The target is a bacterial protein containing a cold-shock domain, a small β-barrel fold. The site considered here comprises strand residues Thr17 to Thr20, Thr29, Ile31, Thr32, Gly35 to Thr37 and Gly55, with loop residues Ala33, Thr34 and Val54. It is an uncharged surface, rich in threonine and small or aliphatic residues.

Target sequence: MPTGPVAAAPLGACEGTVATFDDPRGLGTVITATGITYPFHCANIADGSRSIEVGAGVRWQVVPGRLGRWEASDIRSSERNPQR

The binder is a 123-residue nanobody, initially without a reliable pose on the target: AVQLQASGGGFVQPGGSLRLSCAASGFTNSDIIMGWFRQAPGKEREFVSAILARAGITYYADSVKGRFTISRDNSKNTVYLQMNSLRAEDTATYYCAAQDLGSVRNAEDYSYWGQGTQVTVSS

Co-folded model of the target and the binder:
């Protein structure tokens, strides 16, 4: 029984860590403490910098994305240490 | 073509240790998730551990936390699973796997699978 993003993705805030960021392409992923990844585009980094460090603690909103996937939007740095 | 080669299995007494290796080739991107799963006869495959190759973030099944450590060799595309304090219930075929994007714990999200290596914990 598949339990992918379509069936279970929450609308709302998530916390986690920047897992990847391809600076030239402006594409990355964030990951939760439970190991769920969300892709993002640098335009969705809330401070407008269009850049972010891998390993940074972040919060984001889960929104519908392309190809039926959930994506991270409104990505903001966290004041807390990155979680595992 | 992506290839994963698991090795390091064997026979060990309870309380002993083994170190599994998973050599990966064919990846040109360090933005992958590598994981270990295990399957005992008659049981479903279960998640053991995963590591994000670039970020180094690690995940563990509750049943192995504190006993198993996943790590990556920064000079090679090789992931290790150090298994300490082994118990009879750790007996299984261990598989390494890799994926680009998805849940680290869901086997269905892994696109690449190695052949298994047998771990047997018995007196």
């Amino acid at each position: 029984m598949p339990t992918g993003p379509v069936a279970a993705a929450p609308l709302g805030a998530c916390e986690g860590t920047v897992a990847t960021f391809d600076d030239p392409r402006g594409l990355g992923t964030v990951i939760t403490a439970t190991g769920i990844t969300y892709p993002f585009h640098c335009a969705n980094i809330a401070d407008g910098s269009r850049s972010i460090e891998v390993g940074a603690g972040v919060r984001w909103q889960v929104v519908p994305g392309r190809l039926g996937r959930w994506e991270a939007s409104d990505i903001r740095s966290s004041e807390r240490n990155p979680q595992r | 073509a992506v290839q994963l080669q698991a090795s390091g299995g064997g026979f060990v007494q309870p309380g002993g240790s083994l170190r599994l290796s998973c050599a990966a080739s064919g990846f040109t991107n360090s933005d992958i998730i590598m994981g270990w799963f295990r399957q005992a006869p008659g049981k479903e495959r279960e998640f053991v551990s995963a590591i994000l190759a670039r970020a180094g973030i690690t995940y563990y099944a509750d049943s192995v936390k504190g006993r198993f450590t996943i790590s990556r060799d920064n000079s090679k595309n090789t992931v290790y699973l150090q298994m300490n304090s082994l118990r009879a219930e750790d007996t299984a075929t261990y598989y390494c796997a890799a994926q680009d994007l998805g849940s680290v714990r869901n086997a269905e999200d892994y696109s690449y699978w190695g052949q298994g290596t047998q771990v047997t914990v018995s007196s």

All structures and effects on binding are computed judgments of a modelled interface, not measurements. Each candidate is made from, and compared with, the best design so far, called the incumbent. Substitutions always refer to the binder.

The first candidate carries Leu52→Phe in CDR2, replacing a leucine whose partners are undefined. The larger, aromatic side chain is computed to be unfavorable, and no dependable pose emerges.

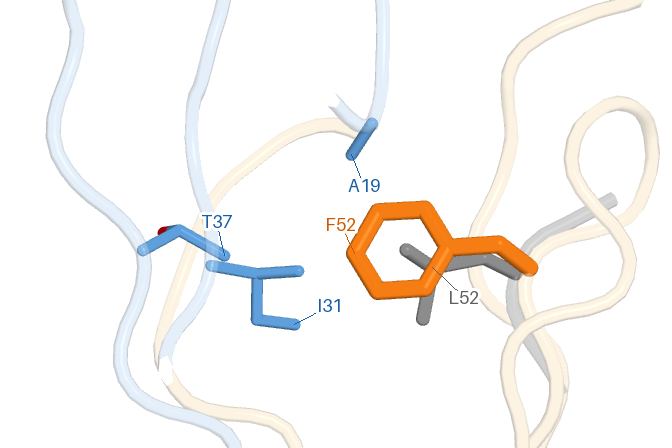
Leu52→Phe is shown with the old side chain in gray, the new one in orange, and target Ala19, Ile31 and Thr37 in blue. In every panel, a dashed line is a polar contact in that particular model; the text follows the consensus of the predictions, so the two can differ.

Gly102→Ala adds a methyl group at a flexible CDR3 position, also without assigned contacts. It is predicted to be deleterious, and the placement stays too uncertain to suggest why.

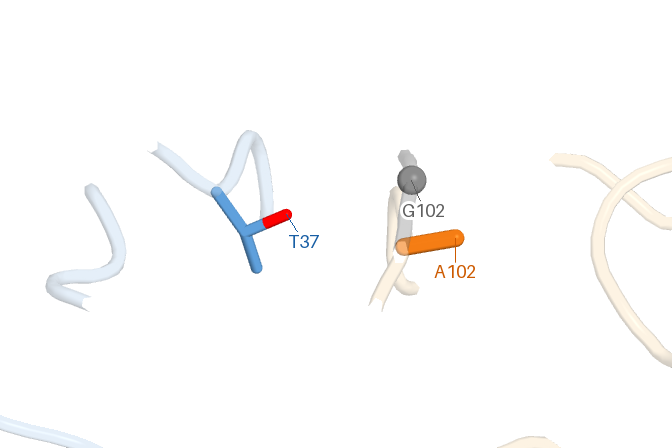
Gly102→Ala is shown beside target Thr37.

Leu52→Ile/Arg54→Tyr/Ser103→Gly alters branching and charge in CDR2 and removes a hydroxyl from CDR3. The modelled interface deteriorates, with no settled pose from which to apportion the effect.

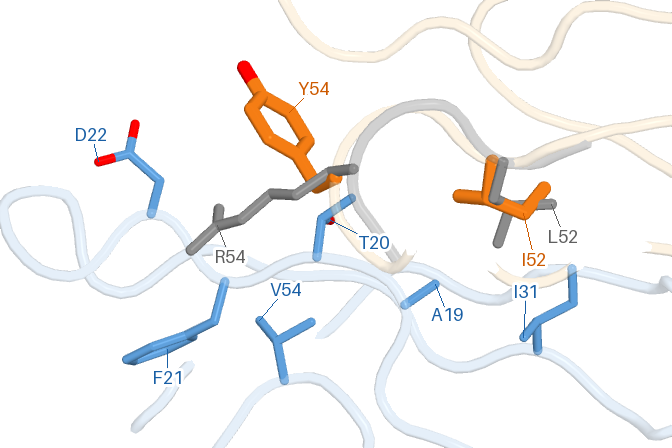
Leu52→Ile and Arg54→Tyr appear with target Ala19 to Asp22, Ile31 and Val54.

Val104→His exchanges an aliphatic CDR3 side chain for a polar ring. This is predicted to diminish binding, and the nanobody's position remains unresolved.

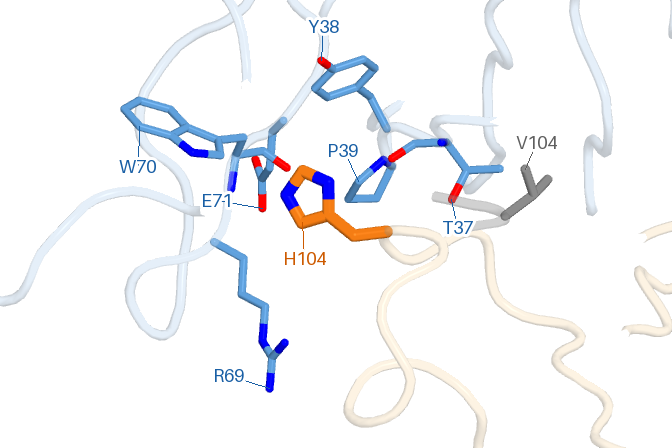
Val104→His is overlaid near target Thr37 to Pro39 and Arg69 to Glu71.

In CDR2, Arg54→Trp trades a positive charge for a bulky indole. The exchange is computed to be unfavorable, again without interpretable contacts.

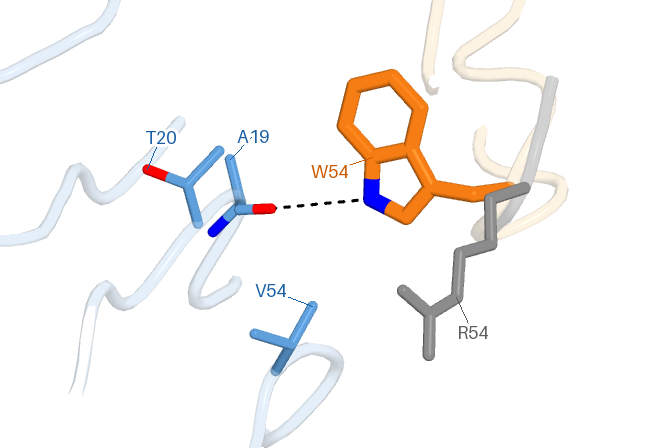
Arg54→Trp is overlaid near target Ala19, Thr20 and Val54.

Tyr59→Asp puts a short acid in place of a CDR2 aromatic ring. The modelled interface deteriorates, and the pose is still indeterminate.

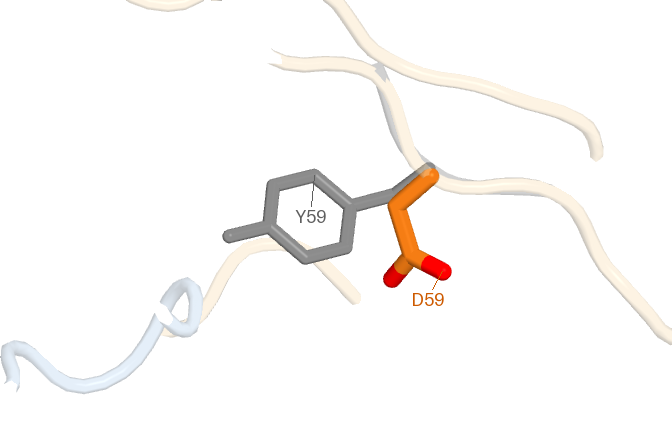
Tyr59→Asp is overlaid, with no target residue near enough to draw.

Arg54→Trp/Thr58→Glu/Gly102→Asn combines the indole with a new acid in CDR2 and an amide in CDR3. Together they are predicted to be deleterious and yield no credible placement, so the starting design remains the incumbent.

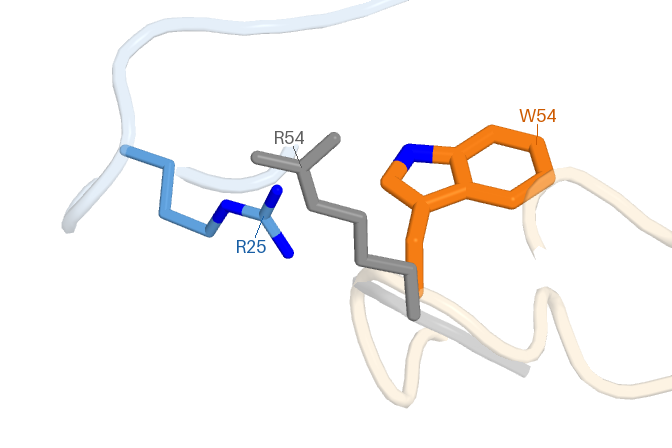
Arg54→Trp is overlaid beside target Arg25.

Ser103→Asp replaces a CDR3 hydroxyl, as yet without defined partners, with a carboxylate. It is predicted to boost binding, and this candidate becomes the incumbent. A pose can now be read, in which Asp103 grazes target Gly35, Ile36 and Thr37. Such light contact hardly explains the gain, although the aspartate may favor a loop conformation that suits this strand.

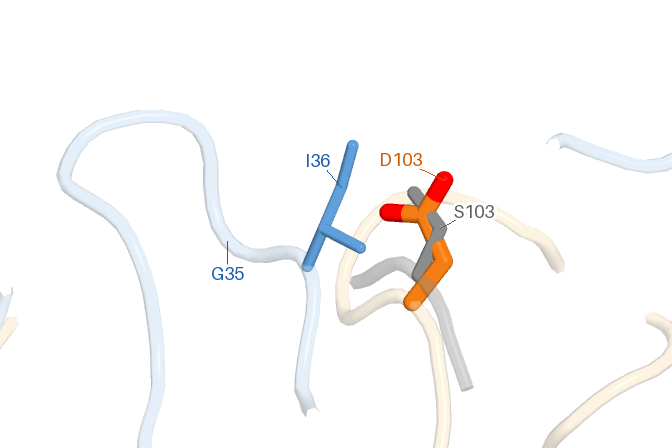
Ser103→Asp is shown with target Gly35 and Ile36.

The next candidate is Leu52→Val/Tyr59→His/Leu101→Asp. In the incumbent, Leu52 rests on target Ala19 and Ile31, and Leu101 on target Thr29, Pro39 and Arg69. Tyr59 covers target Ile31 and Ala33 to Gly35 and hydrogen-bonds to the backbone of target Thr32. The combination is computed to be unfavorable. The pose becomes uncertain, plausibly because each substitution withdraws nonpolar surface from a packing position.

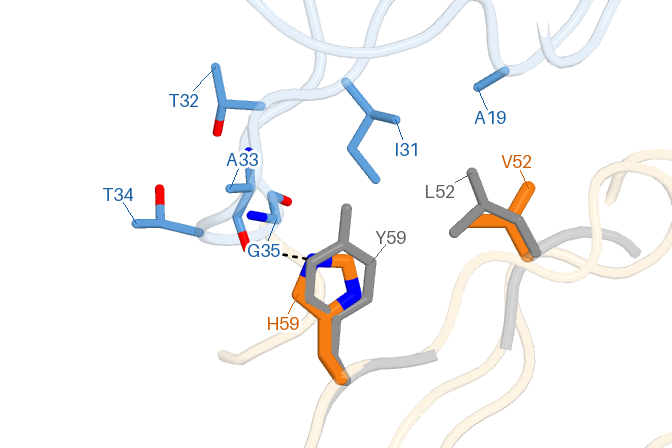
Tyr59→His and Leu52→Val appear with target Ala19 and Ile31 to Gly35.

Ile57→Leu/Leu101→Ile/Gly102→Thr alters the same Leu101, an isoleucine lying against target Thr17, and a glycine whose backbone hydrogen-bonds to target Thr37. Binding is predicted to diminish, and the nanobody loses its defined placement. Adjacent β-branched residues might distort the bonded backbone, but their effect is not isolated.

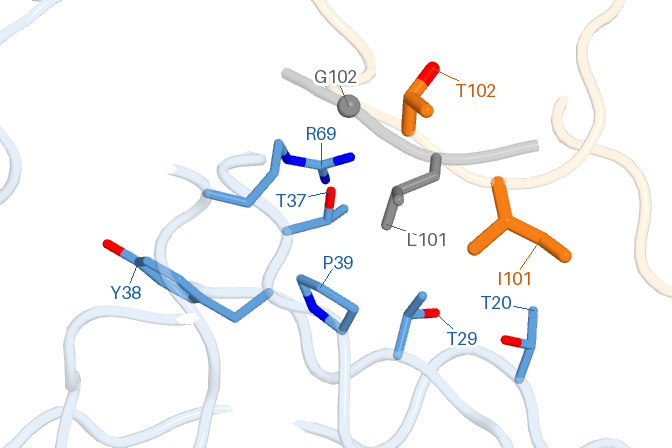
Leu101→Ile and Gly102→Thr appear with target Thr20, Thr29, Thr37 to Pro39 and Arg69.

Gly102→Asn alone changes the glycine paired with target Thr37. The modelled interface deteriorates and no reliable pose survives, suggesting that this close backbone pairing leaves little room for a side chain.

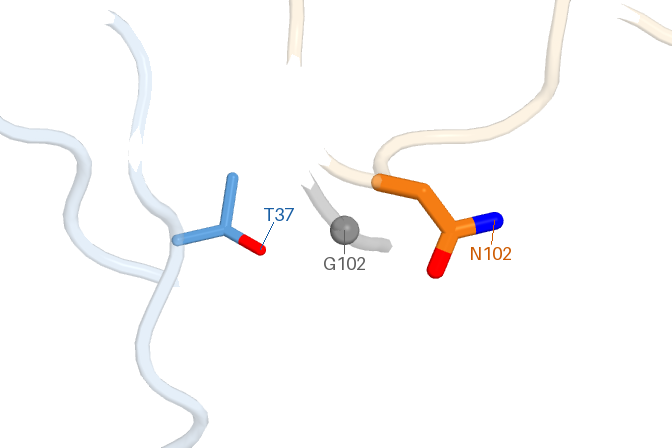
Gly102→Asn is shown beside target Thr37.

Ala55→Ile/Arg105→Met/Asp109→Leu makes CDR2 and CDR3 more hydrophobic. Ala55 brushes target Val18 and Val54, Arg105 hydrogen-bonds to the backbone of target Thr34, and Asp109 has no persistent partner. The set is predicted to be beneficial and is carried forward. Ile55 lightly contacts target Thr17 to Ala19 and Val54, Met105 only skims target Thr34, and Leu109 remains unengaged.

Elsewhere, Asp103 now packs against target Ile36 and hydrogen-bonds to both the backbone and side chain of target Thr37. Leu52 gives up its packing on target Ala19, and Leu101 its packing on target Thr29 and Arg69. The gain may reflect this reseating around the aspartate, though no single substitution can be credited.

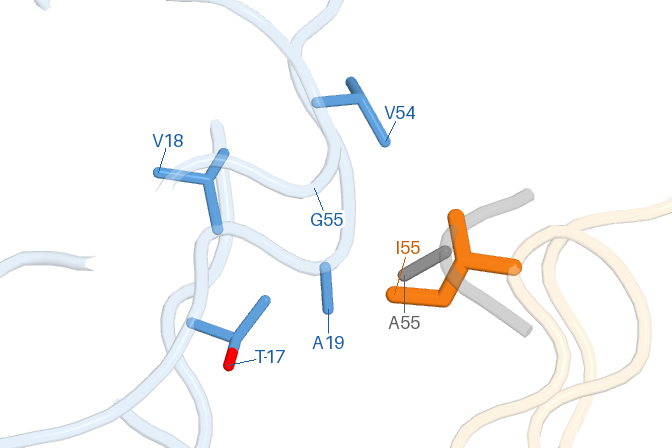
Ala55→Ile is shown with target Thr17 to Ala19, Val54 and Gly55.

Gln99→Gly/Gly102→Thr/Asp103→Met replaces that hydrogen-bonded aspartate, a glutamine without steady contacts, and a glycine now only brushing target Gly35 and Thr37. It is computed to be strongly unfavorable, leaving no trustworthy pose. Methionine cannot reproduce the carboxylate's hydrogen bonds, which is a likely cause, although the other substitutions may also disturb the loop.

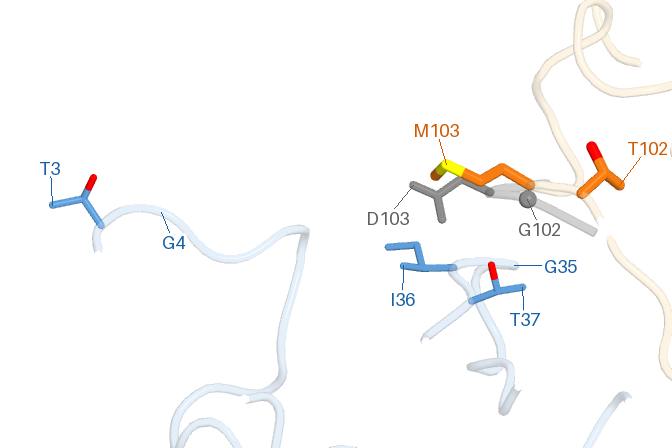
Asp103→Met and Gly102→Thr appear with target Thr3, Gly4 and Gly35 to Thr37.

Gly102→Asn recurs on the present incumbent, where the glycine lies loosely beside target Gly35 and Thr37. Here the modelled interface improves, and the substitution is retained. Asn102 hydrogen-bonds to target Thr37, while Leu101 regains its packing on target Thr29. The contrast with the earlier result probably reflects context: with the glycine's backbone bonds already gone, an amide can add a bond without displacing them.

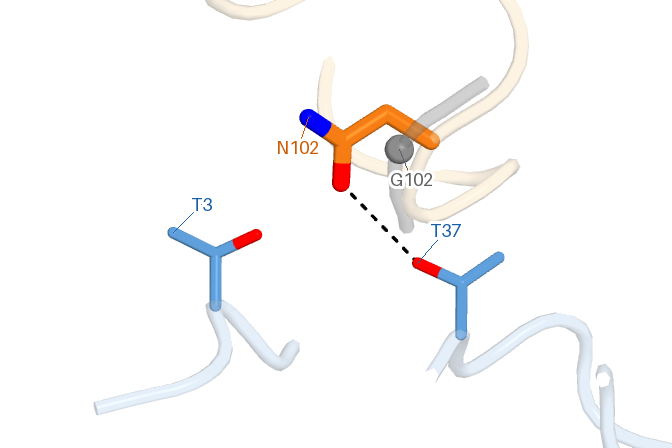
Gly102→Asn is shown with target Thr3 and Thr37.

Tyr59→His shrinks the ring that spans target Ile31 and Ala33 to Gly35 and bonds to the backbone of target Thr32. It is predicted to diminish binding sharply. His59 hydrogen-bonds to the target backbone at Thr32, Ala33 and Gly35 but no longer packs against Ala33, and binder Asn102 loses its bond to target Thr37. Additional polar contacts apparently cannot replace the fit of the larger ring, which may also help position CDR3.

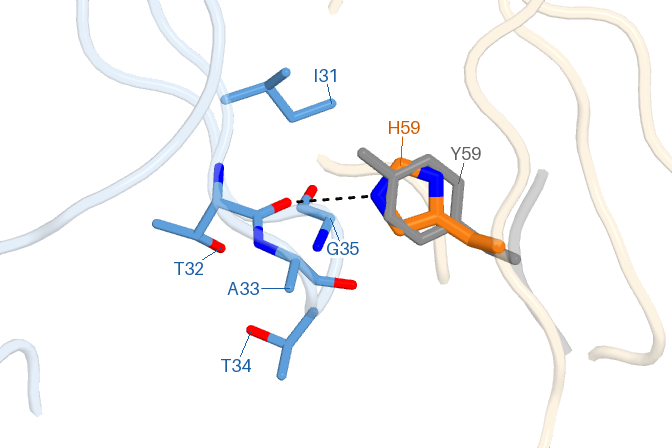
Tyr59→His is shown against target Ile31 to Gly35.

Ile32→Tyr/Ile57→Leu/Leu101→Ile involves all three CDRs. Binder Ile32 has no stable contact, Ile57 meets target Thr17, and Leu101 now lies across target Ala19, Thr20, Thr29 and Thr37. The candidate is computed to be favorable and becomes the incumbent. Tyr32 stays unengaged, Leu57 keeps target Thr17, and Ile101 packs only on target Thr20 and Thr29, so the contacts do not explain the gain. Both aliphatic exchanges previously fared poorly alongside Gly102→Thr, but the background and the accompanying substitution differ here.

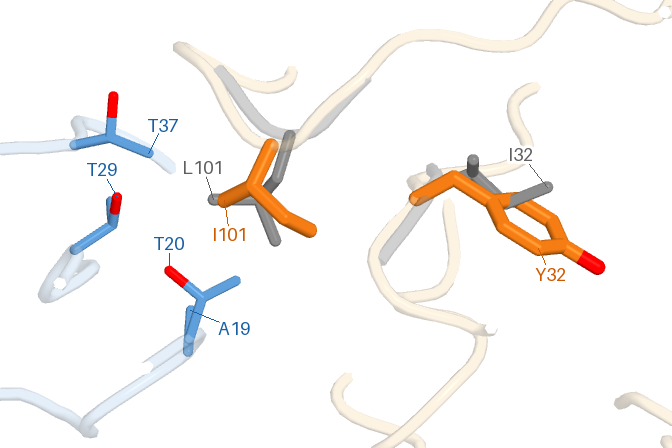
Leu101→Ile and Ile32→Tyr appear with target Ala19, Thr20, Thr29 and Thr37.

Leu57→Ile/Asn102→Ser/Asp103→Thr reverts the residue on target Thr17 and converts both side chains bonded to target Thr37 into alcohols. The modelled interface deteriorates markedly, and the pose is no longer defined. The short hydroxyl groups may lack the reach and geometry of the amide and carboxylate.

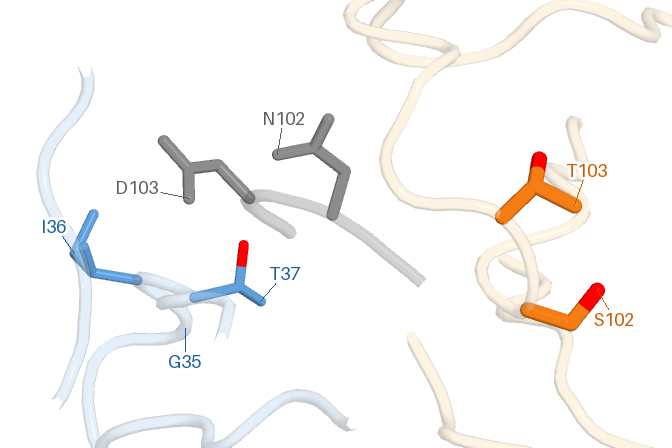
Asp103→Thr and Asn102→Ser are overlaid near target Gly35 to Thr37.

Asp31→Gln/Arg54→Trp/Val104→Asn changes residues that pack against target Thr20, Val54 and Gly35, respectively; Val104 also pairs with that glycine through a backbone hydrogen bond. The set is predicted to be highly deleterious, and the placement becomes unreliable. Losing valine's preference for an extended backbone may loosen the pairing, but Arg54→Trp was also disfavored alone in the starting design, and the contributions cannot be separated.

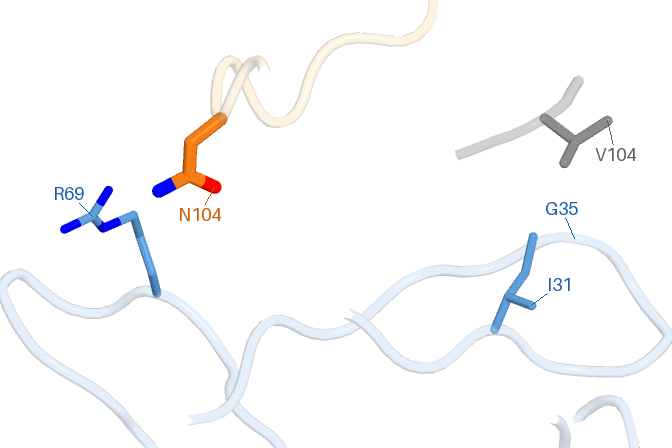
Val104→Asn is overlaid near target Ile31, Gly35 and Arg69.

The best design overall therefore carries Ile32→Tyr/Ala55→Ile/Ile57→Leu/Leu101→Ile/Gly102→Asn/Ser103→Asp/Arg105→Met/Asp109→Leu. Its predicted interface is far better than that of the starting design, though modelled with only moderate confidence.

Final sequence: AVQLQASGGGFVQPGGSLRLSCAASGFTNSDYIMGWFRQAPGKEREFVSAILARIGLTYYADSVKGRFTISRDNSKNTVYLQMNSLRAEDTATYYCAAQDINDVMNAELYSYWGQGTQVTVSS

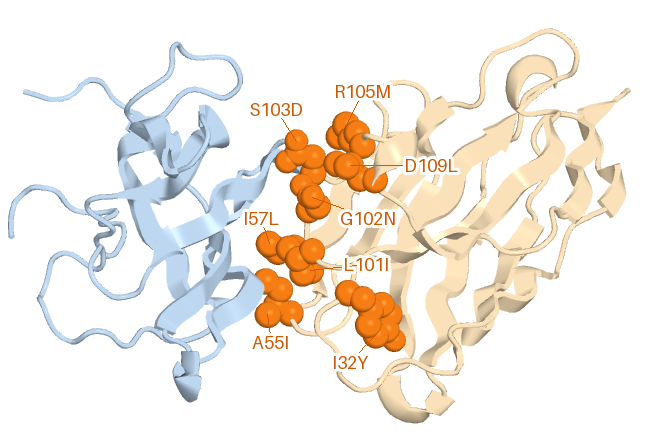
The final complex shows the target in pale blue and the binder in pale orange, with side chains that differ from the start as orange spheres.

The predictions favor a binder whose CDR3 hydrogen-bonds along the target strand from Gly35 to Thr37. Aspartate at binder position 103 engages target Ile36 and Thr37, and valine at 104 pairs with target Gly35. Asparagine at 102 adds a bond to target Thr37, but is favored only in the background where Asp103 already bonds there. Around this polar center, the models favor tyrosine at 59 over target Ile31 to Gly35, and aliphatic side chains at 52, 57 and 101 against target Ile31, Thr17 and the Thr20–Thr29 pair, respectively. Binder Asp31 and Arg54 add packing on target Thr20 and Val54.

The predictions disfavor histidine or aspartate at 59, bulky aromatics at 52 and 54, and polar replacements at 104. Threonine or serine at 102 and methionine or threonine at 103 also appear best avoided, although that evidence comes only from combined substitutions.